# Side-chain fit at a greasy site on a DUF218 protein

A mostly nonpolar surface poses a chemical problem for a binder: it offers plenty of carbon to bury, but few polar groups to hold a partner in one orientation. The target here, a DUF218 domain-containing protein from Candidatus Amesbacteria, presents such a surface on two short helices and nearby loops. All structures are computed, and every change in binding is a prediction rather than a measurement.

Target sequence: MNNPWLIPDNHIAAPDCLIVLSYAVKDKNKPVLPTKNLILTAYKIWKKFPGIKIILSTGDNQNLGLPNSAVMKKYALKIGIPPQCLLEEDRSRNTWENIKFSQEILKKNKLTRPQLVVLDLHARRAVATAKKLGWIDPHWTSVYSPGEPAYGWKAVQTAGRLTMLLWEILAYLYSYPKQWI

Starting binder: SSFFGDSGILAAMFALALRVLVALGLIPDNPETRREIRLLAAMASSDSDPEEILREFDENDDDDYQ

Here is the predicted structure of the unmutated complex.
Amino acid sequence: MNNPWLIPDNHIAAPDCLIVLSYAVKDKNKPVLPTKNLILTAYKIWKKFPGIKIILSTGDNQNLGLPNSAVMKKYALKIGIPPQCLLEEDRSRNTWENIKFSQEILKKNKLTRPQLVVLDLHARRAVATAKKLGWIDPHWTSVYSPGEPAYGWKAVQTAGRLTMLLWEILAYLYSYPKQWI
Amino acid sequence: SSFFGDSGILAAMFALALRVLVALGLIPDNPETRREIRLLAAMASSDSDPEEILREFDENDDDDYQ
Repeated sequence: MNNPWLIPDNHIAAPDCLIVLSYAVKDKNKPVLPTKNLILTAYKIWKKFPGIKIILSTGDNQNLGLPNSAVMKKYALKIGIPPQCLLEEDRSRNTWENIKFSQEILKKNKLTRPQLVVLDLHARRAVATAKKLGWIDPHWTSVYSPGEPAYGWKAVQTAGRLTMLLWEILAYLYSYPKQWI
Repeated sequence: SSFFGDSGILAAMFALALRVLVALGLIPDNPETRREIRLLAAMASSDSDPEEILREFDENDDDDYQ
């Protein structure tokens, strides 16, 4: 089924950094399937560009007691991404802060060719947020995933594809008066 | 309250929204859609955490029981 909410990918030819935006975690040890698939996609890109840095982005937005980035890092290490390639953005609690704090990490590390790695349903909101934060020409890879209920209240957000789509539409509408898009 | 206090209300609202969209013909009435609606409804009525609900649901999610 063609989904008009999706936006086409916009790759950069030679990224020096991937920014992986978490789409929730299941517990302190395991990302949910959407976030797992984001990290697997980052791993496939990293294999093509082994010197690339990977920012694992999202703090504790689930009241878990641990940032998403720490749970993501456990999985990234498990599948074979070396620790020297991984950077954590562990302070964000929303997409605005994901992008804002990742920009600070890019600047600090002199990384100039970033590419977002985002859930396909989230890409529209994430890219709009990046443009609002001053990214002139953002690049991204969107990733398909089925849903999986996450820890805590995010169990609803990530319950399935239709639920994630409805959530993203509502979050986009919410982001407009907040001037995040 | 449970893990799903305010989240239970949210799950119920999303389950209702999907049922309405099916009734209006805006999304298909297929097994995948029905599974998602049943999962949300289960979260709305349960004090169990999502991992227990999902595990039970996956173990019992077989069209053979129709």

The binder has 66 residues and three helices. Each variant is built on the baseline, the best design up to that point, and compared with it. Mutations are always in the binder, and residues numbered above 66 always belong to the target.

## The faces of the three helices

With Ala17→Gly, Glu36→Leu and Glu51→Val, the predicted effect is strongly negative. No reliable complex is modelled. In the baseline, Ala17 grazes target Leu166, Glu51 rests against target Lys26, and Glu36 hydrogen-bonds to the backbone of Leu162 and Thr163 and to the Thr163 side chain. Leucine cannot make those bonds and glycine tends to loosen helices, so either could contribute.

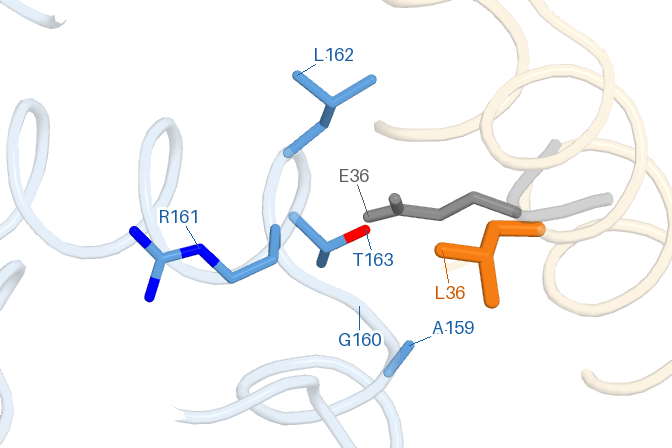
Glu36→Leu laid onto the baseline pose near target Gly160, Leu162 and Thr163, with the old side chain gray, the new one orange and target residues blue. Only one of the repeated predictions is pictured each time, with dashes for its possible hydrogen bonds; the text counts only contacts that most of the models share.

Phe14→Tyr, Leu40→Ala and Glu51→Ala give a much poorer predicted binder. Its placement is uncertain. Phe14 in helix 1 normally lies among target Val156, Thr163, Leu166 and Trp167, where an added hydroxyl may be costly to bury. Alanine also shortens Leu40, which lightly touches Val156, Ala159 and Thr163, and the effects cannot be separated.

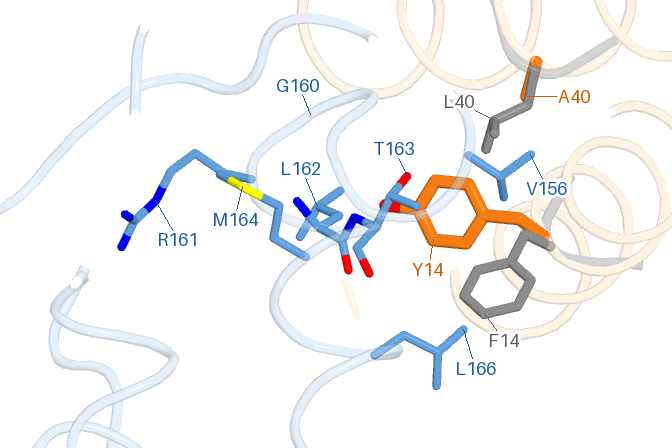
Phe14→Tyr and Leu40→Ala laid onto the baseline pose near target Val156, Thr163 and Leu166.

The variant carrying Leu10→Tyr, Ala17→Val and Leu54→Lys underperforms in silico. Val17 sits more firmly against target Leu166, and Phe14 reaches Leu170. However, Tyr10 only skims Val156 and Lys54 only skims Pro149, both of which the leucines contact well. These losses plausibly outweigh the gains.

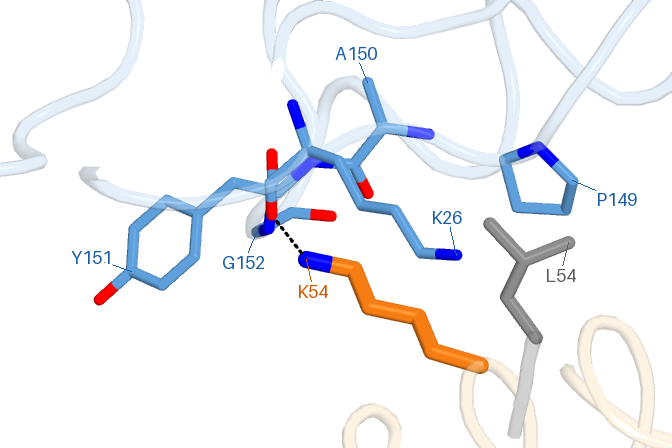
Leu54→Lys, with the old binder laid onto the new pose, near target Pro149, Ala150 and Tyr151.

## Helix 1 and its neighbours

Phe4→Asp leaves predicted binding essentially unchanged. Phe4, near the start of helix 1, only brushes target Gly152, so little seems to be lost when aspartate makes no lasting contact. Binder Met43 picks up Val156, but the starting design remains the baseline.

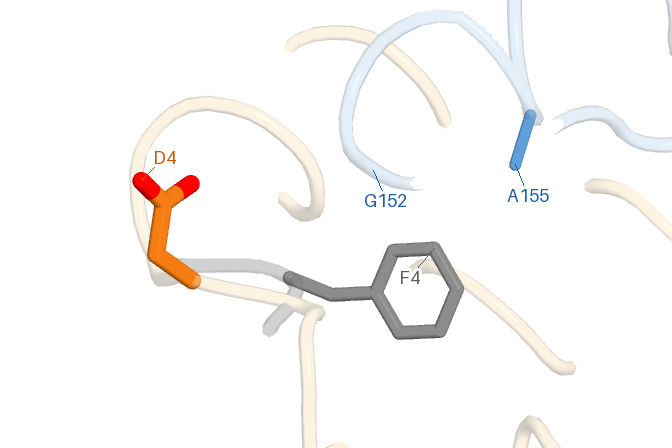
Phe4→Asp beside target Gly152 and Ala155.

After Ser7→Phe, Phe14→Leu and Asn60→Asp, predicted binding is far weaker. The model finds no dependable arrangement. Phenylalanine may crowd target Trp153, which the small Ser7 touches, while leucine may underfill the space around Phe14. Asn60, in helix 3, has no stable target contact to lose.

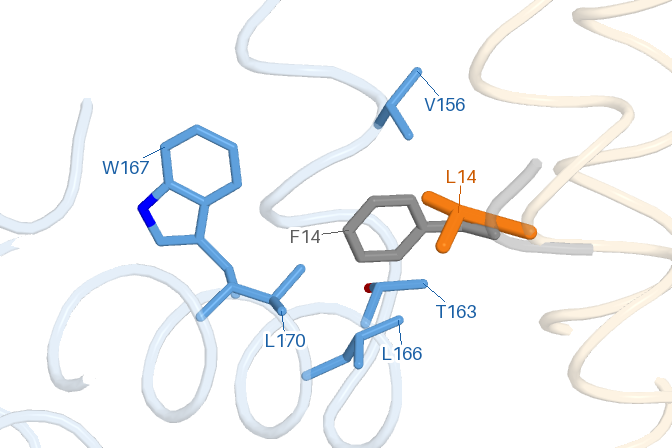
Phe14→Leu among target Val156, Thr163, Leu166, Trp167 and Leu170.

Ser7→Phe, Ala11→Glu and Glu36→Tyr together have a large negative predicted effect. The binder cannot be placed with confidence. Besides the added bulk beside target Trp153, a charge replaces the methyl group grazing Val156, and a ring replaces the carboxylate bonded to Leu162 and Thr163. Any of these could be responsible.

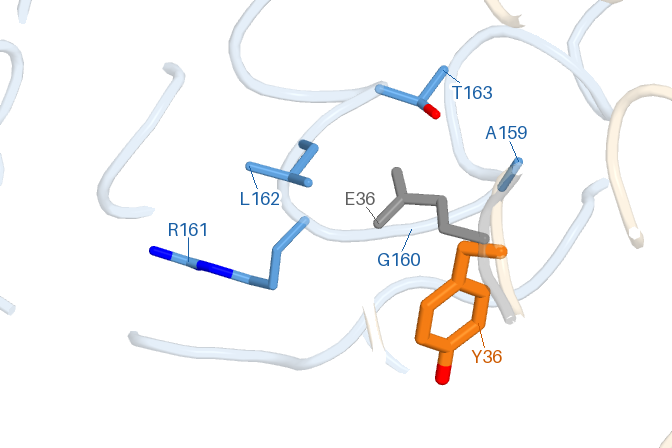
Glu36→Tyr laid onto the baseline pose near target Gly160, Leu162 and Thr163.

With Leu10→Ala, Leu40→Ile and Glu51→Gln, the design underperforms badly in silico. The binder shifts and forms new contacts: Ile40 meets target Ala159 and Thr163, and Gln51 meets Tyr151 and hydrogen-bonds to the Gly152 backbone. Meanwhile Ala10 no longer reaches Val156, Leu54 leaves Pro149, and Glu36 loses both its contact and its backbone bond with Leu162. The new interactions apparently do not replace the old.

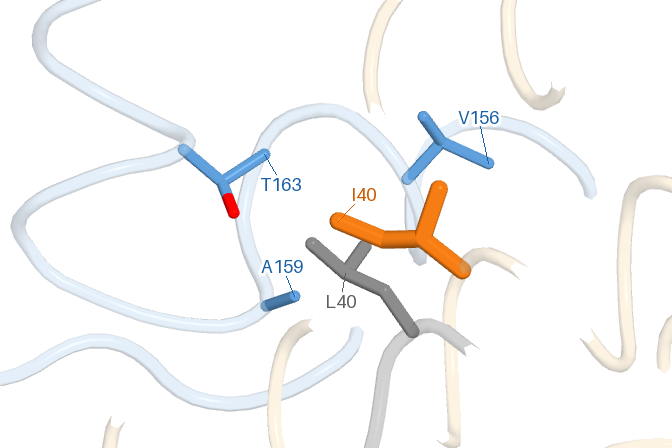
Leu40→Ile beside target Val156, Ala159 and Thr163.

## Around target Trp153 and Val156

Met43→Leu yields a better predicted binder. Methionine at this helix 2 position touches target Pro149 and Ala155, whereas leucine contacts Trp153, Ala155 and Val156. The pose adjusts, bringing binder Leu10 against Trp167, Ala11 against Val156 and Phe14 against Leu170. The shorter, branched side chain probably lets helix 1 settle more closely on the target. This variant becomes the baseline.

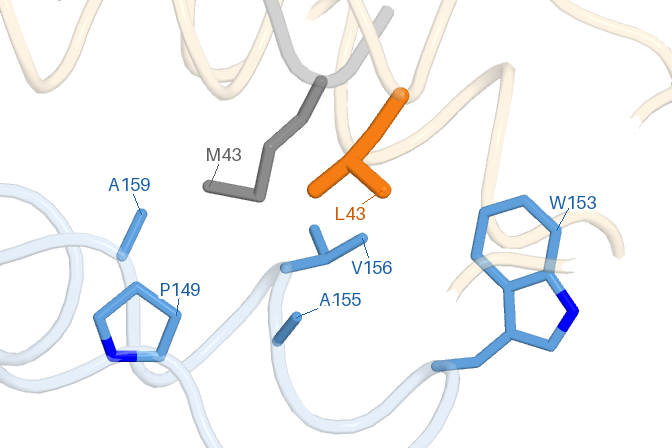
Met43→Leu near target Pro149, Trp153, Ala155 and Val156.

For Phe4→His, Ala11→Leu and Thr33→Lys, predicted binding is much weaker. The binder adopts a different pose, with Leu11 against target Trp153 instead of Val156. His4 loses the Trp167 contact that Phe4 makes in this baseline, and Lys33 loses the contact of Thr33 with Leu162. Extra bulk at position 11 may force the rearrangement, though it is not isolated here.

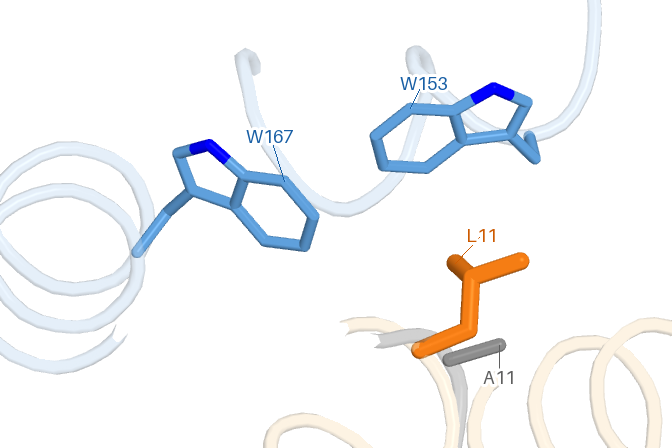
Ala11→Leu, with the old binder laid onto the new pose, near target Trp153 and Trp167.

## Along target Val156 to Leu170

Phe14→Arg alone has a strongly negative predicted effect. No credible complex emerges. The phenyl ring lies among target Val156, Thr163, Leu166, Trp167 and Leu170, a largely nonpolar group with no acid to pair with arginine. Exchanging that ring for a buried charge is the likely cost.

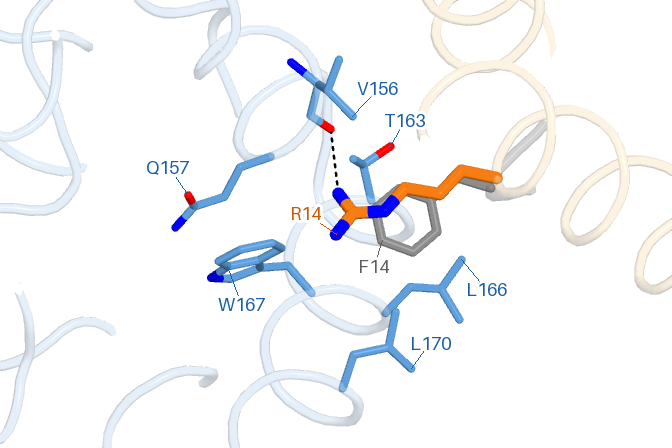
Phe14→Arg among target Val156, Thr163, Leu166, Trp167 and Leu170.

Combining Phe14→Thr, Glu36→Gln and Leu54→Asn produces a far poorer predicted binder. Its position is unresolved. Threonine is small for the Phe14 site, glutamine removes the charge facing target Thr163, and asparagine puts a polar group where Leu54 meets Ala155. The result cannot show whether glutamine alone would be tolerated.

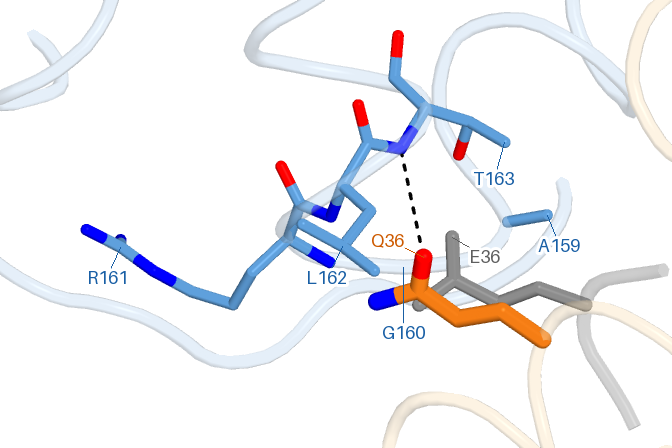
Glu36→Gln near target Gly160, Arg161, Leu162 and Thr163.

Glu36→Val by itself underperforms by a wide margin in silico. The model settles on no trustworthy pose. Glutamate lies against target Gly160 and Leu162 and bonds to the backbone and side chain of Thr163. This is the start of a target helix, where free backbone NH groups favor a carboxylate partner, and valine has nothing to offer them.

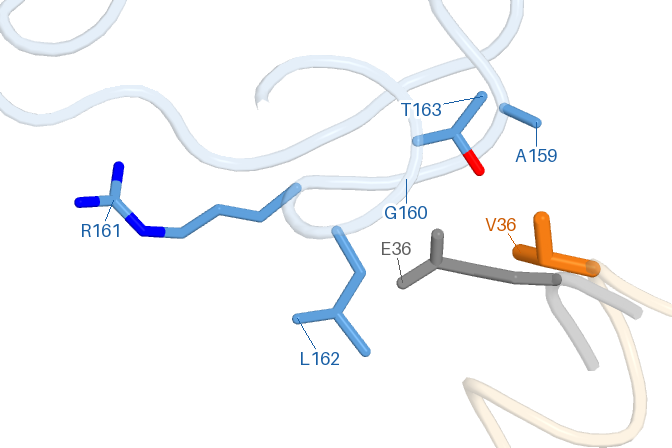
Glu36→Val laid onto the baseline pose near target Gly160, Leu162 and Thr163.

With Glu36→Asp, predicted binding is weaker. A complex still forms in the model, but aspartate touches target Ala159 and makes neither bond to Thr163. Binder Leu18, Thr33 and Leu39 also lose contact with Leu166, Leu162 and Ala159, respectively. Because the charge is retained and the side chain is one methylene shorter, reach appears to matter.

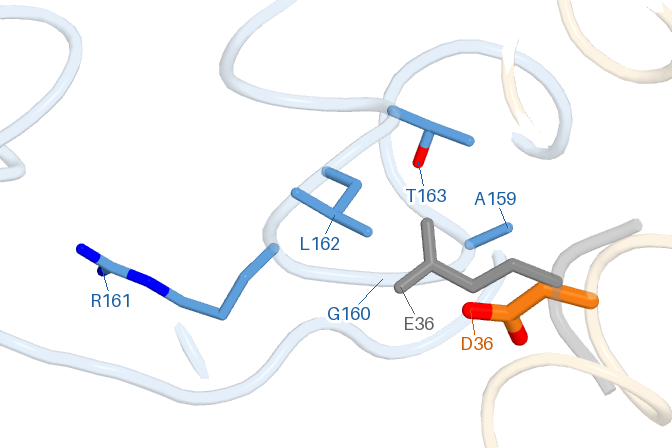
Glu36→Asp near target Ala159, Gly160, Leu162 and Thr163.

The single mutation Ala11→Leu makes a much poorer predicted binder. No binding mode is well supported. The alanine methyl already touches target Val156, suggesting that there is no room for leucine. This would also account for the altered pose of the earlier Leu11 variant.

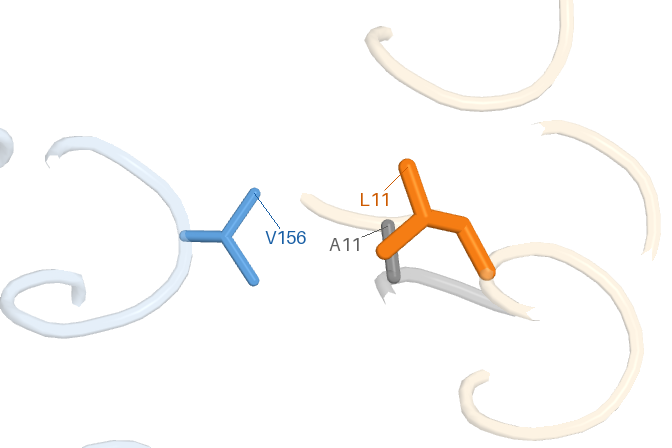
Ala11→Leu beside target Val156.

## The edge at target Gly152 and Trp153

Pro50→Ser has a negative predicted effect. The proline ring, at the start of helix 3, rests against target Gly152 and Trp153, while serine holds no contact. The binder shifts, separating Ala11 from Val156, Phe14 from Leu170 and Leu18 from Leu166. Proline's nonpolar surface and rigidity may therefore help seat the whole binder.

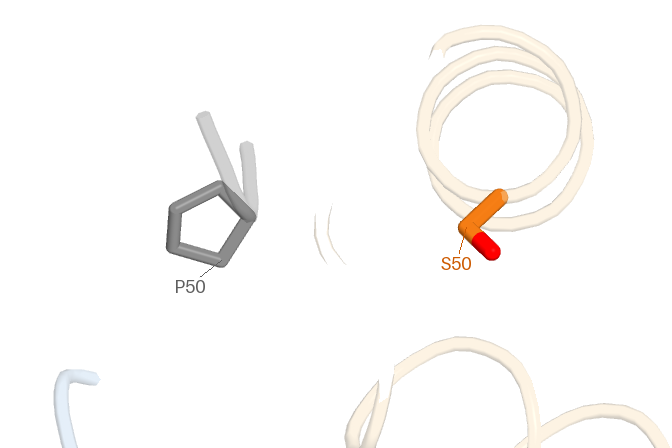
Pro50→Ser, with the old binder laid onto the new pose and no target residue close enough to be drawn.

The variant with Leu10→Ala, Phe14→Leu and Pro50→Leu falls far short of the baseline in silico. Its pose cannot be established. Although all three replacements are nonpolar, they trim the side chains facing target Val156 and Trp167 and remove the ring beside Trp153. Hydrophobicity without the matching shape seems insufficient.

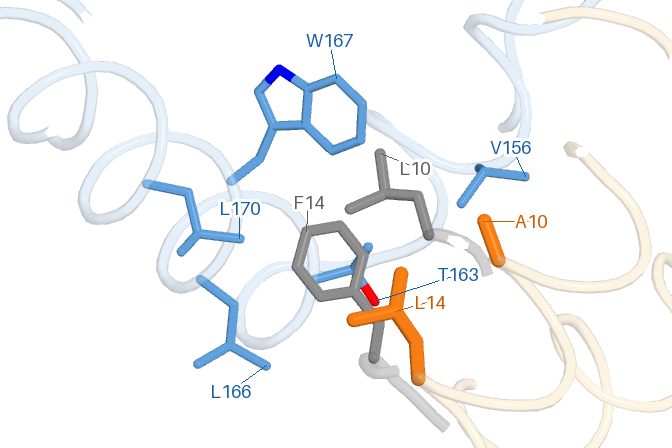
Phe14→Leu and Leu10→Ala near target Val156, Leu166 and Trp167.

Gly8→Val, Leu26→Ile and Ile53→Thr give stronger predicted binding. Val8 in helix 1 contacts target Trp153, which glycine does not. Binder positions 26, in a loop, and 53, in helix 3, have no persistent target contact before or after. The valine is thus the most visible explanation, but effects of the other two on the fold cannot be excluded. All three are carried into the new baseline.

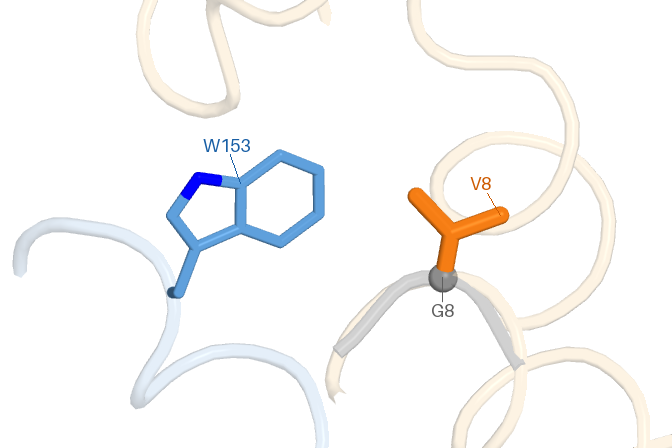
Gly8→Val beside target Trp153.

With Phe4→Asn, Ser7→Thr and Ser48→Tyr, the design is a poorer predicted binder. Thr7 stays against target Trp153, but Asn4 loses the contact Phe4 now makes there, and Tyr48 loses the light touch of the loop serine. As the pose shifts, Val8, Ala11 and Leu18 leave Trp153, Val156 and Leu166, respectively. Binder Phe57 gains Pro149 and binder Asp64 forms a salt bridge with target Lys36, apparently without compensating.

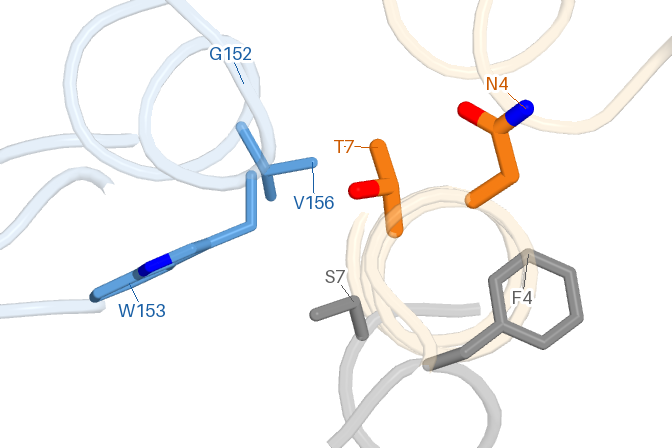
Ser7→Thr and Phe4→Asn near target Gly152, Trp153 and Val156.

## What the target asks of a binder

The best design carries Gly8→Val, Leu26→Ile, Met43→Leu and Ile53→Thr. It far outperforms the starting binder in silico, and its interface is modelled with confidence.

Final binder: SSFFGDSVILAAMFALALRVLVALGIIPDNPETRREIRLLAALASSDSDPEETLREFDENDDDDYQ

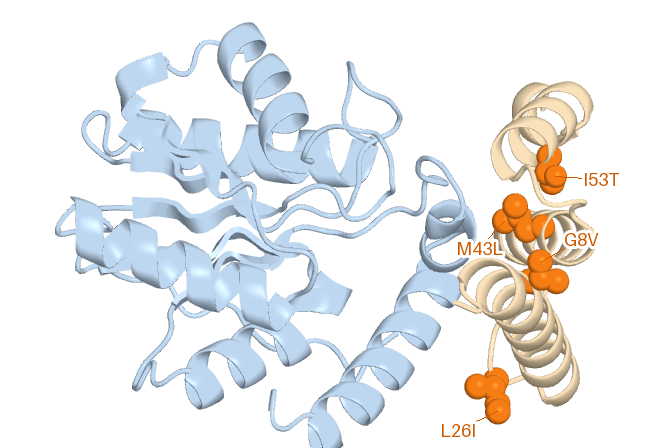
The whole final complex, with the target pale blue, the binder pale orange and side chains that differ from the start as orange spheres.

The predictions favor a closely fitted nonpolar face with a polar anchor. Binder Phe14 supplies a ring against target Thr163, Leu166, Trp167 and Leu170. Glu36 supplies a carboxylate long enough to bond with the backbone of Arg161, Leu162 and Thr163 and with the Thr163 side chain. No variant that replaces either residue matches its baseline.

Around these, the models prefer leucine to methionine at position 43, against target Ala155 and Val156, and a small side chain at position 11. Target Trp153 is covered by Pro50 together with Phe4, Ser7 and Val8. The case for Val8, and for keeping leucines at 10, 40 and 54, rests on combined mutations and is less certain.

The changes to avoid, according to the predictions, are a positive charge at position 14, a shorter or nonpolar side chain at 36, added bulk at 11 and loss of the proline at 50. New contacts do not appear to help when they pull the binder away from those it already makes.